# Designing a minibinder against a DUF3127 domain-containing protein

The target is a DUF3127 domain-containing protein from Allomuricauda.

Target sequence: MDIDIIGVVHHKGEIETFGQNGFQKATVTMMTVEQNPQYYPVELWQHNTDLLDDLEEGKNYKIRCGLRGRIGETQNGSRAFLSLVGWKVTPL

Starting binder sequence: MSEAEREAIRELEALVPEASREFLEELLKAMEEADKMLEEGKKFNEVLKEVKKKYGDEITFAMFMLVLDVVMDGKTIKIVIERLKELLNQ

Computed backbone of the complex, before any changes:
């Protein structure tokens, strides 16, 4: 399932590496342009970390994201976790 | 089947009613090429870049989301390929 996140790049995170397989991820915080702004962490995974080069803080973009939901076990039982996985950037 | 493989199959089966036959046929070709590169020992990130170059963003992201956990779990993607072939032959 895909959704478009539309707004201003509030912050470009650094590329981080996780796990024994070297999974690469960067998080871009998108801020919506509205009276009460919302802040969405858009994750760029693996080859899509290259999209950081297309993004400038303070500028407007549409980022198409896949919704990735997983069940995780916590000390309080089973919980759902959601990631917004960006894969296409369109300047606005 | 591992949990990663079961989830990939479930996600594939959810994709089929939303996608054109042409999209699914390209996805199959992309996955077969990705499988060959993985068998040759290429790293997953390199495989994804090659698939993106040939098949574009939409095919590559669809494949990526289907097979990421399978590949990270150290499994081949052949079970996903075989299921897609079955669905295309219906």
């Amino acid at each position: 399932m895909d959704i478009d996140i539309i707004g201003v790049v509030h912050h470009k995170g650094e590329i981080e590496t996780f796990g024994q397989n070297g999974f690469q991820k960067a998080t871009v915080t998108m801020m919506t342009v509205e009276q009460n702004p919302q802040y969405y962490p858009v994750e760029l995974w693996q080859h899509n970390t290259d999209l950081l080069d297309d993004l400038e803080e303070g500028k407007n973009y549409k980022i198409r994201c896949g919704l990735r939901g997983r069940i995780g076990e916590t000390q309080n039982g089973s919980r759902a976790f959601l990631s917004l996985v960006g894969w296409k950037v369109t300047p606005l | 089947m591992s949990e990663a493989e079961r989830e990939a199959i479930r996600e594939l089966e959810a994709l089929v009613p939303e996608a054109s036959r042409e999209f699914l046929e390209e996805l199959l070709k992309a996955m077969e090429e990705a499988d060959k590169m993985l068998e040759e020992g290429k790293k997953f990130n390199e495989v994804l870049k090659e698939v993106k170059k040939k098949y574009g963003d939409e095919i590559t992201f669809a494949m990526f989301m289907l097979v990421l956990d399978v590949v990270m779990d150290g499994k081949t993607i052949k079970i996903v390929i075989e299921r897609l072939k079955e669905l295309l032959n219906q």

All structures and binding effects described here come from computation, and none has been measured.

## Around the edges of the interface

Problem. Binder E11, in helix 1, makes no lasting contact with the target. What does E11D do to the starting design?

Solution. The substitution is predicted to be tolerated, with essentially no change in binding. D11 also stays clear of the target, so shortening this acid probably has little to disturb. The starting design remains the current lead, which is replaced only when a mutant ranks better.

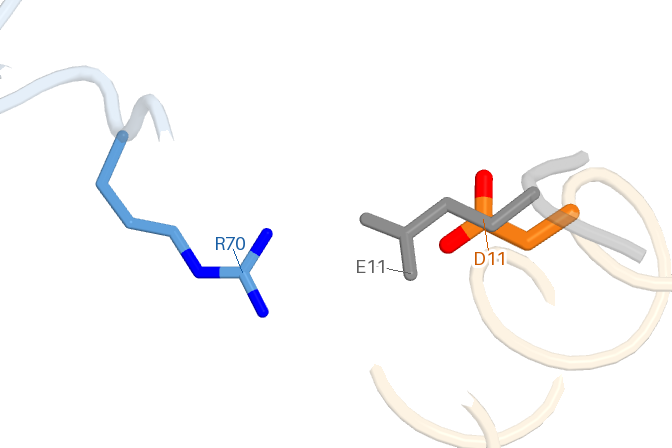
E11D near target R70, with the old side chain in gray, the new one in orange and the target in blue. These views use one predicted model apiece and draw its polar contacts as dashes; the discussion ignores those that don't recur across predictions.

Problem. In binder helix 4, L68 rests against target F23 and W45, while M72 touches target N21 and forms a backbone hydrogen bond to it. How does L68K/M72N fare?

Solution. This mutant is predicted to bind far more weakly and is dropped. It cannot be placed reliably on the target. Putting a charge against two aromatic rings and replacing methionine with a short amide could each be costly, but their effects cannot be separated.

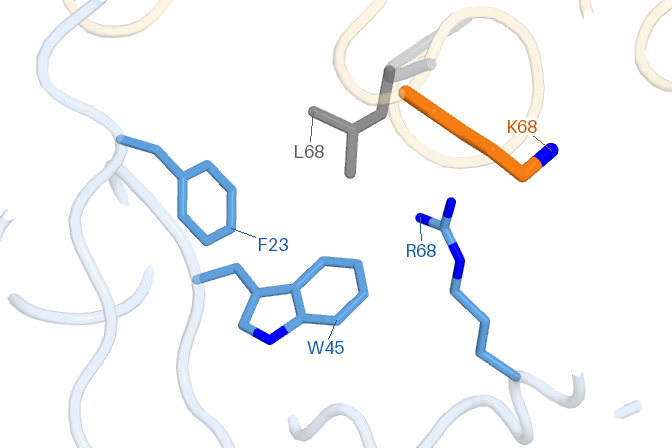
L68K with target F23, W45 and R68.

Problem. Binder K49, in helix 3, lies against target H47, and binder E58, in helix 4, against target W87. What follows from K49Y/E58N?

Solution. The pair is predicted to impair binding severely, so the current lead stands. No dependable binding arrangement emerges. Both substitutions remove a long, charged side chain from beside a target ring, and either or both may be responsible.

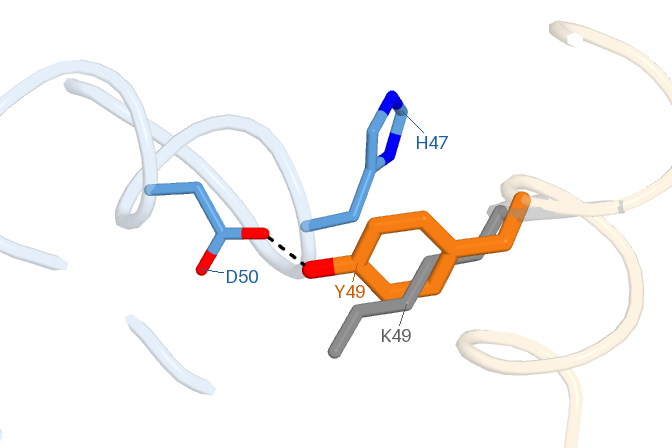
K49Y with target H47 and D50.

Problem. Binder D73, in helix 4, has no persistent partner on the target. Does D73A matter?

Solution. The mutant ranks better and becomes the current lead. A73 has no target partner either, so its contacts do not explain the gain. Alanine favors helices more than aspartate does and may steady the segment carrying binder D69 and M72.

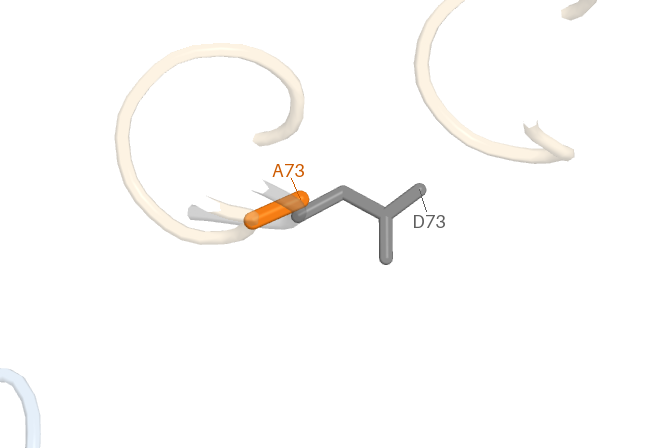
D73A, with no target residue close enough to be drawn.

## Helix 4 along the target's strands

Problem. In the current lead, binder E58 lies against target W87 and forms a salt bridge with target K88. What is the effect of E58W?

Solution. The result is expected to be a much weaker binder and is set aside. Its position on the target is uncertain. Although tryptophan could in principle stack with target W87, it is bulky and cannot form the salt bridge, and either feature may count against it.

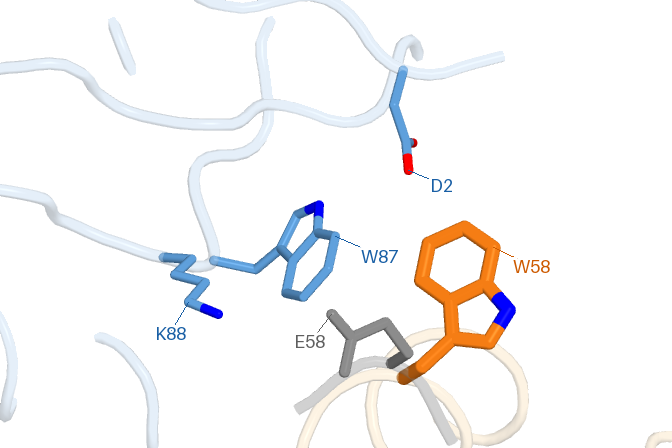
E58W with target D2, W87 and K88.

Problem. Binder T60 only grazes target H47, and binder M65 leans on target R68. How does T60Q/M65Y compare with the current lead?

Solution. It ranks far worse and is not kept. The models give no trustworthy picture of the complex. Both new side chains are larger and may crowd the face of helix 4 that meets the target, though neither can be singled out.

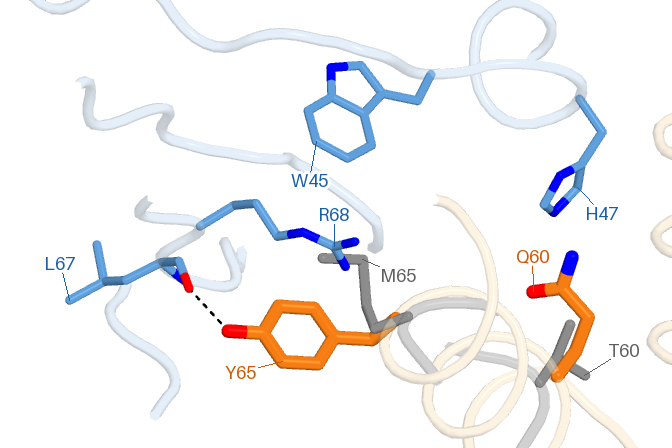
M65Y and T60Q with target W45, H47, L67 and R68.

Problem. Binder F61 sits against target G66, V85 and W87, and binder D69 forms a salt bridge with target R68. What happens with F61Y/D69E?

Solution. Together these substitutions are predicted to be very damaging, and both are discarded. Y61 keeps target G66 and W87 but loses V85. E69 merely brushes target R68, which now pairs with binder E11. The added hydroxyl may fit the nonpolar patch poorly, and the longer acid may misplace its charge, but their shares of the loss are unknown.

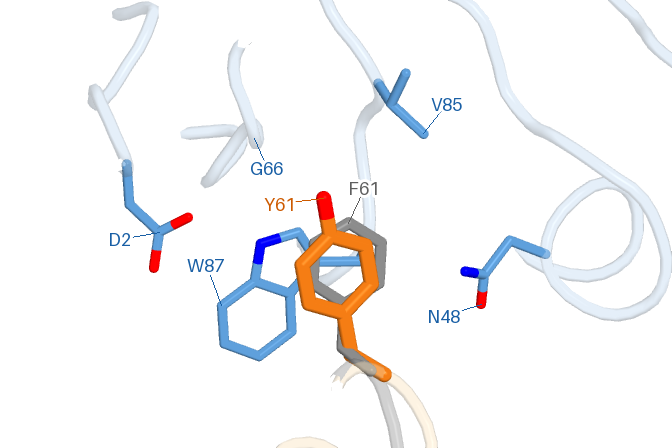
F61Y with target G66, V85 and W87 among the surrounding residues.

## Helices 3 and 4 facing target Q46, H47 and W87

Problem. In binder helix 3, F44 has only a glancing contact with target Q46. Binder N45 lies against Q46 and hydrogen-bonds to target Q24, Q46 and the backbone of H47. What does F44L/N45Q do?

Solution. The mutant ranks about the same, leaving the current lead in place. L44 still just skims target Q46. Binder Q45 retains only the hydrogen bond to Q24, but rests against both Q46 and H47. The added packing may offset the lost hydrogen bonds.

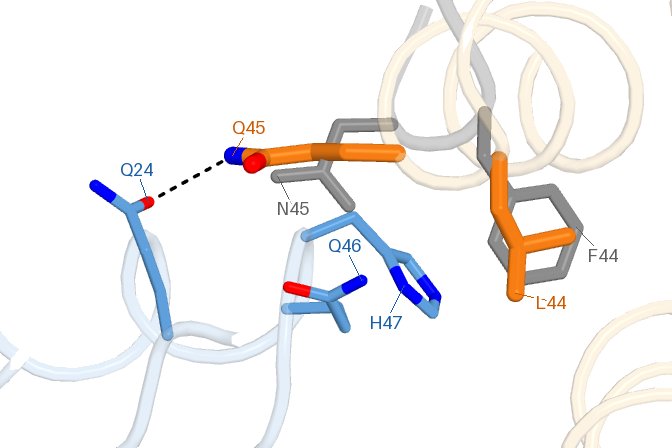
N45Q and F44L with target Q24, Q46 and H47.

Problem. Binder K49 lies along target H47 and, in the current lead, forms a salt bridge with target D50. How does K49L fare?

Solution. Binding is predicted to be much weaker, so lysine stays. L49 still touches target H47, but the salt bridge is gone, and binder F64 loses its own contact with H47. Lysine probably suits this site because it offers both a hydrocarbon stem for the ring and a charge for the acid. The earlier mutant containing K49Y also lacks that charge.

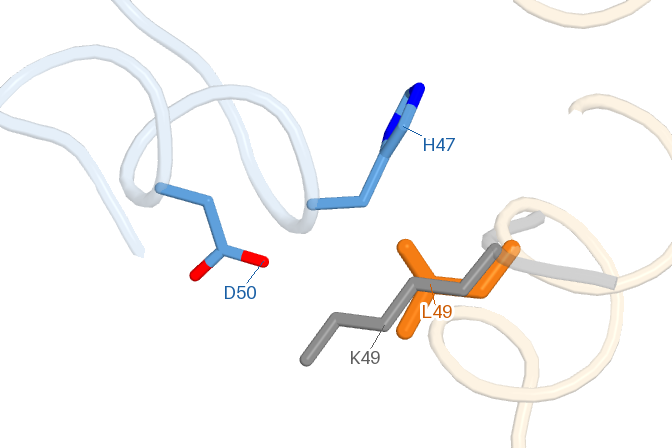
K49L with target H47 and D50.

Problem. The ring of binder F61 spans target G66, V85 and W87. What is the outcome of F61I?

Solution. The mutant ranks far worse and is rejected. It finds no well-defined placement on the target. Glycine has no side chain, so target G66 probably leaves room that a flat ring fills better than branched isoleucine. Together with the mutant containing F61Y, this suggests a preference for phenylalanine in particular.

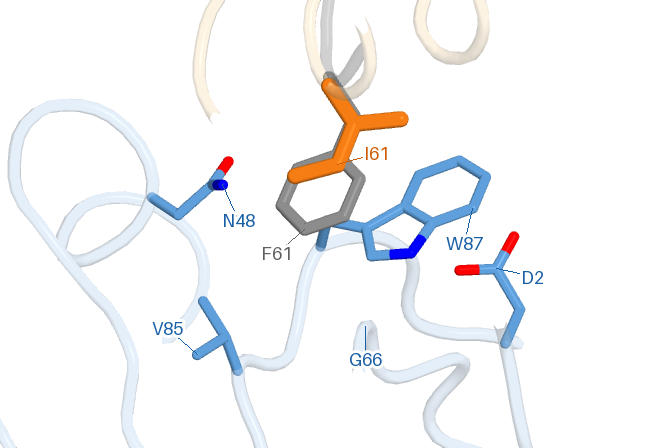
F61I with target G66, V85 and W87 among the surrounding residues.

Problem. Binder F64, in helix 4, contacts target W45, Q46 and H47. What is the outcome of F64L?

Solution. This mutant is predicted to bind much more tightly and takes over as the current lead, retaining D73A. L64 itself touches only target Q46, but its neighbors adjust. Binder L48 gains Q46, binder T60 settles against target H47, and binder M65 trades its packing against target R68 for a backbone hydrogen bond to it. The ring may have been propping the surfaces apart, with the smaller leucine letting them fit more closely.

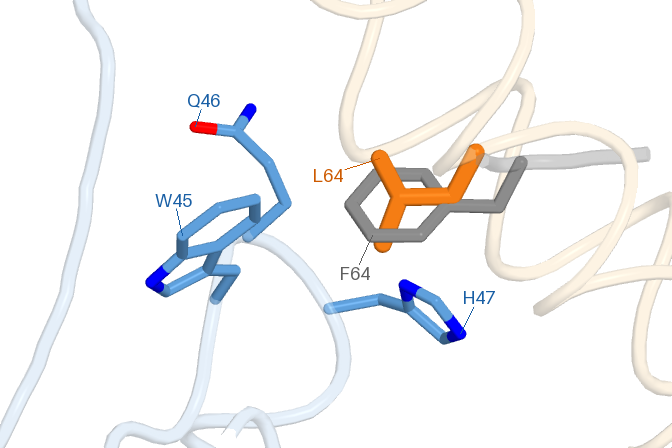
F64L with target W45, Q46 and H47.

Problem. Binder L48, in helix 3, now nestles against target Q46 and H47. How does L48T affect binding?

Solution. It is predicted to impair binding sharply, and leucine is retained. T48 touches and hydrogen-bonds to target H47 but no longer reaches Q46. Binder N45 loses its hydrogen bond to Q46, binder L64 loses its contact with Q46, and binder T60 comes away from H47. Leucine's bulk seems to support this whole cluster in a way that a new hydrogen bond cannot replace.

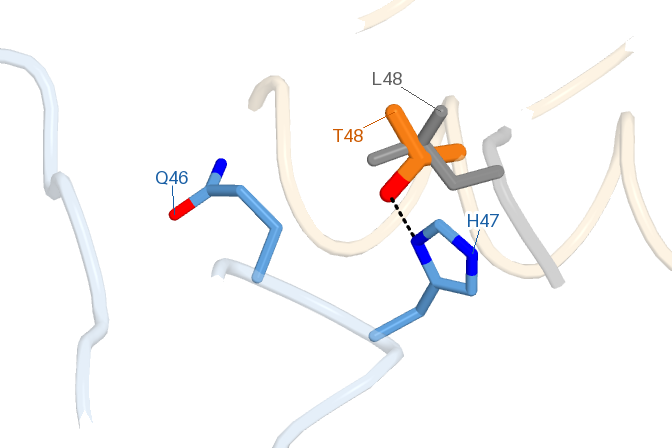
L48T with target Q46 and H47.

## Helix 2 and the flanks of helix 4

Problem. Binder E32, in helix 2, does not consistently touch the target. What does E32Y do?

Solution. Predicted binding is essentially unchanged, and the substitution is not carried forward. Y32 makes no lasting contact either, so the position probably lies too far from the target for its chemistry to matter much.

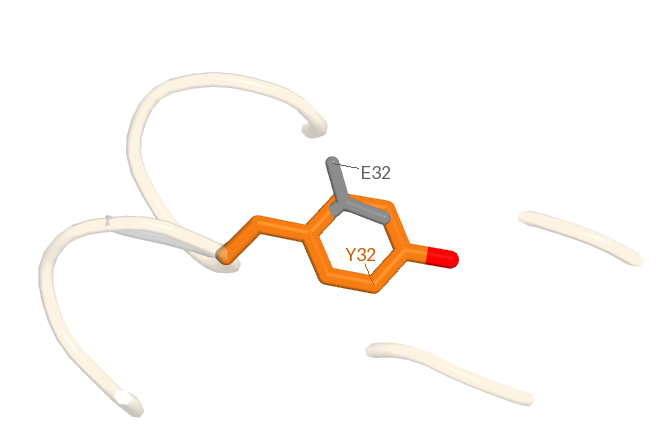
E32Y, with no target residue close enough to be drawn.

Problem. Binder L66 has no regular target contact, while binder L68 lies against target F23, W45 and Q46. How does L66R/L68I compare with the current lead?

Solution. The pair is predicted to improve binding and joins D73A and F64L in the current lead. Binder R66 stays off the target, and I68 keeps the same partners as leucine. Elsewhere, binder F44 now rests on target Q46, and binder M65 reaches target V85. A subtle reseating of helix 4 could explain the gain, but neither substitution can be credited alone.

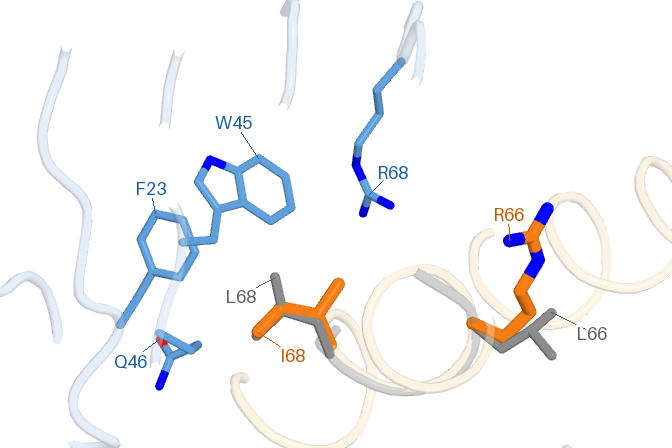
L68I and L66R with target F23, W45, Q46 and R68.

Problem. In this lead, binder E58 still lies against target W87. What follows from E58R?

Solution. The mutant is expected to be a far weaker binder and is abandoned. How it would sit on the target is unresolved. Arginine often stacks well on tryptophan, but here it reverses the charge near target K88, the glutamate's partner in an earlier lead, and may be repelled.

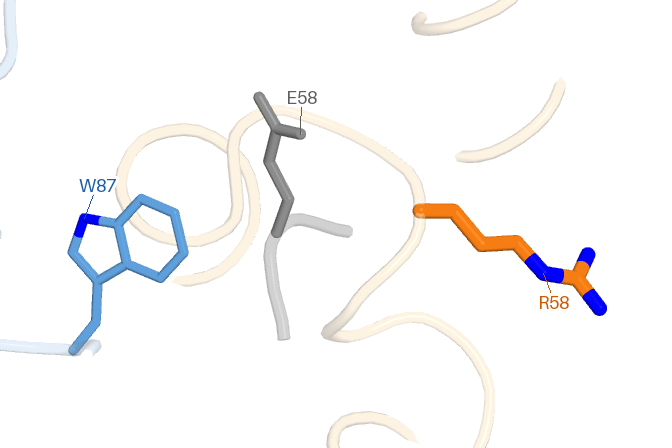
E58R with target W87, the mutant overlaid on the earlier design's pose.

Problem. Binder I68 fits against target F23, W45 and Q46. What happens with I68Y?

Solution. Tyrosine is predicted to be highly damaging, so isoleucine stays. Y68 keeps target F23 and W45 but loses Q46. Binder M65 loses its backbone hydrogen bond to target R68, and binder M72 no longer rests on target N21 and G22. The large ring probably pushes this end of helix 4 out of position.

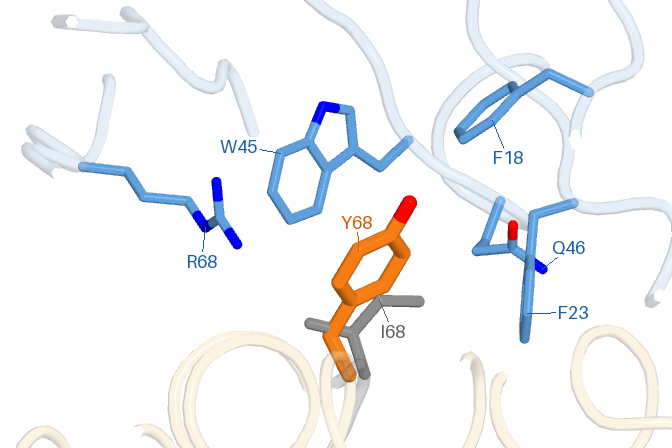
I68Y with target F18, F23, W45, Q46 and R68.

Problem. Binder E58 contacts target W87, and methionine is uncharged but similar in length. How does E58M fare?

Solution. This mutant ranks far worse, and the current lead is unchanged. No convincing complex is obtained. Asparagine (alongside K49Y), tryptophan, arginine and methionine differ widely, yet all remove the negative charge. That charge is probably what matters near the target's basic residues, although the current lead shows no steady salt bridge here to confirm it.

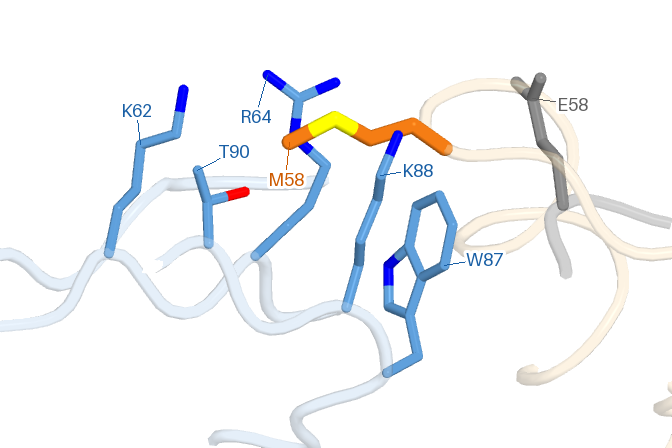
E58M with target K62, R64, W87, K88 and T90, the mutant overlaid on the earlier design's pose.

## What this target wants from a binder

The best design carries F64L/L66R/L68I/D73A. It ranks far better than the starting design, and its interface is predicted with confidence.

Final binder sequence: MSEAEREAIRELEALVPEASREFLEELLKAMEEADKMLEEGKKFNEVLKEVKKKYGDEITFAMLMRVIDVVMAGKTIKIVIERLKELLNQ

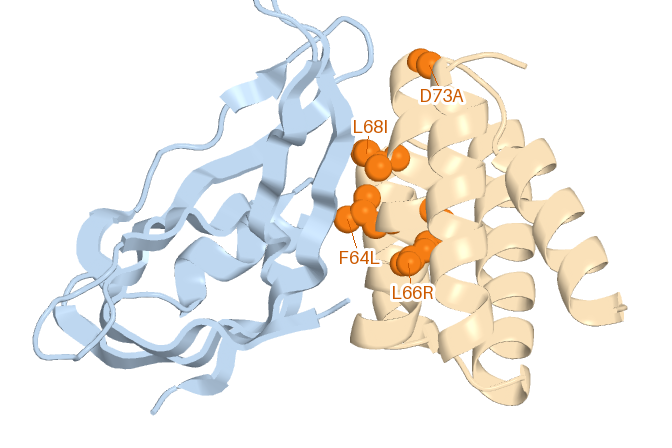
The final complex, with the target in pale blue, the binder in pale orange and the side chains that differ from the start as orange spheres.

The predictions favor a closely fitted, largely nonpolar core on binder helices 3 and 4. Binder position 61 is best served by phenylalanine over target G66, V85 and W87. Around target Q46 and H47, leucine is preferred at binder positions 48 and 64. Binder position 68 suits isoleucine or leucine against target F23 and W45. Binder M65 adds packing on target W45 and V85, and binder M72 covers target N21, G22 and F23, although both methionines are varied only in paired substitutions.

Around that core, the predictions favor lysine at binder position 49, beside target H47 and D50, and glutamate at binder position 58, beside target W87. In the final model, binder E7, E11 and D69 pair with the basic patch of target R68 and R70, and an amide at binder position 45 hydrogen-bonds to target Q24 and Q46. Away from the contact surface, alanine is favored at binder position 73, while arginine at 66 is supported only together with I68.

The predictions argue against aromatic bulk at binder positions 64 and 68, a small polar residue at 48, replacing the phenylalanine at 61, and removing the charge at 49 or 58.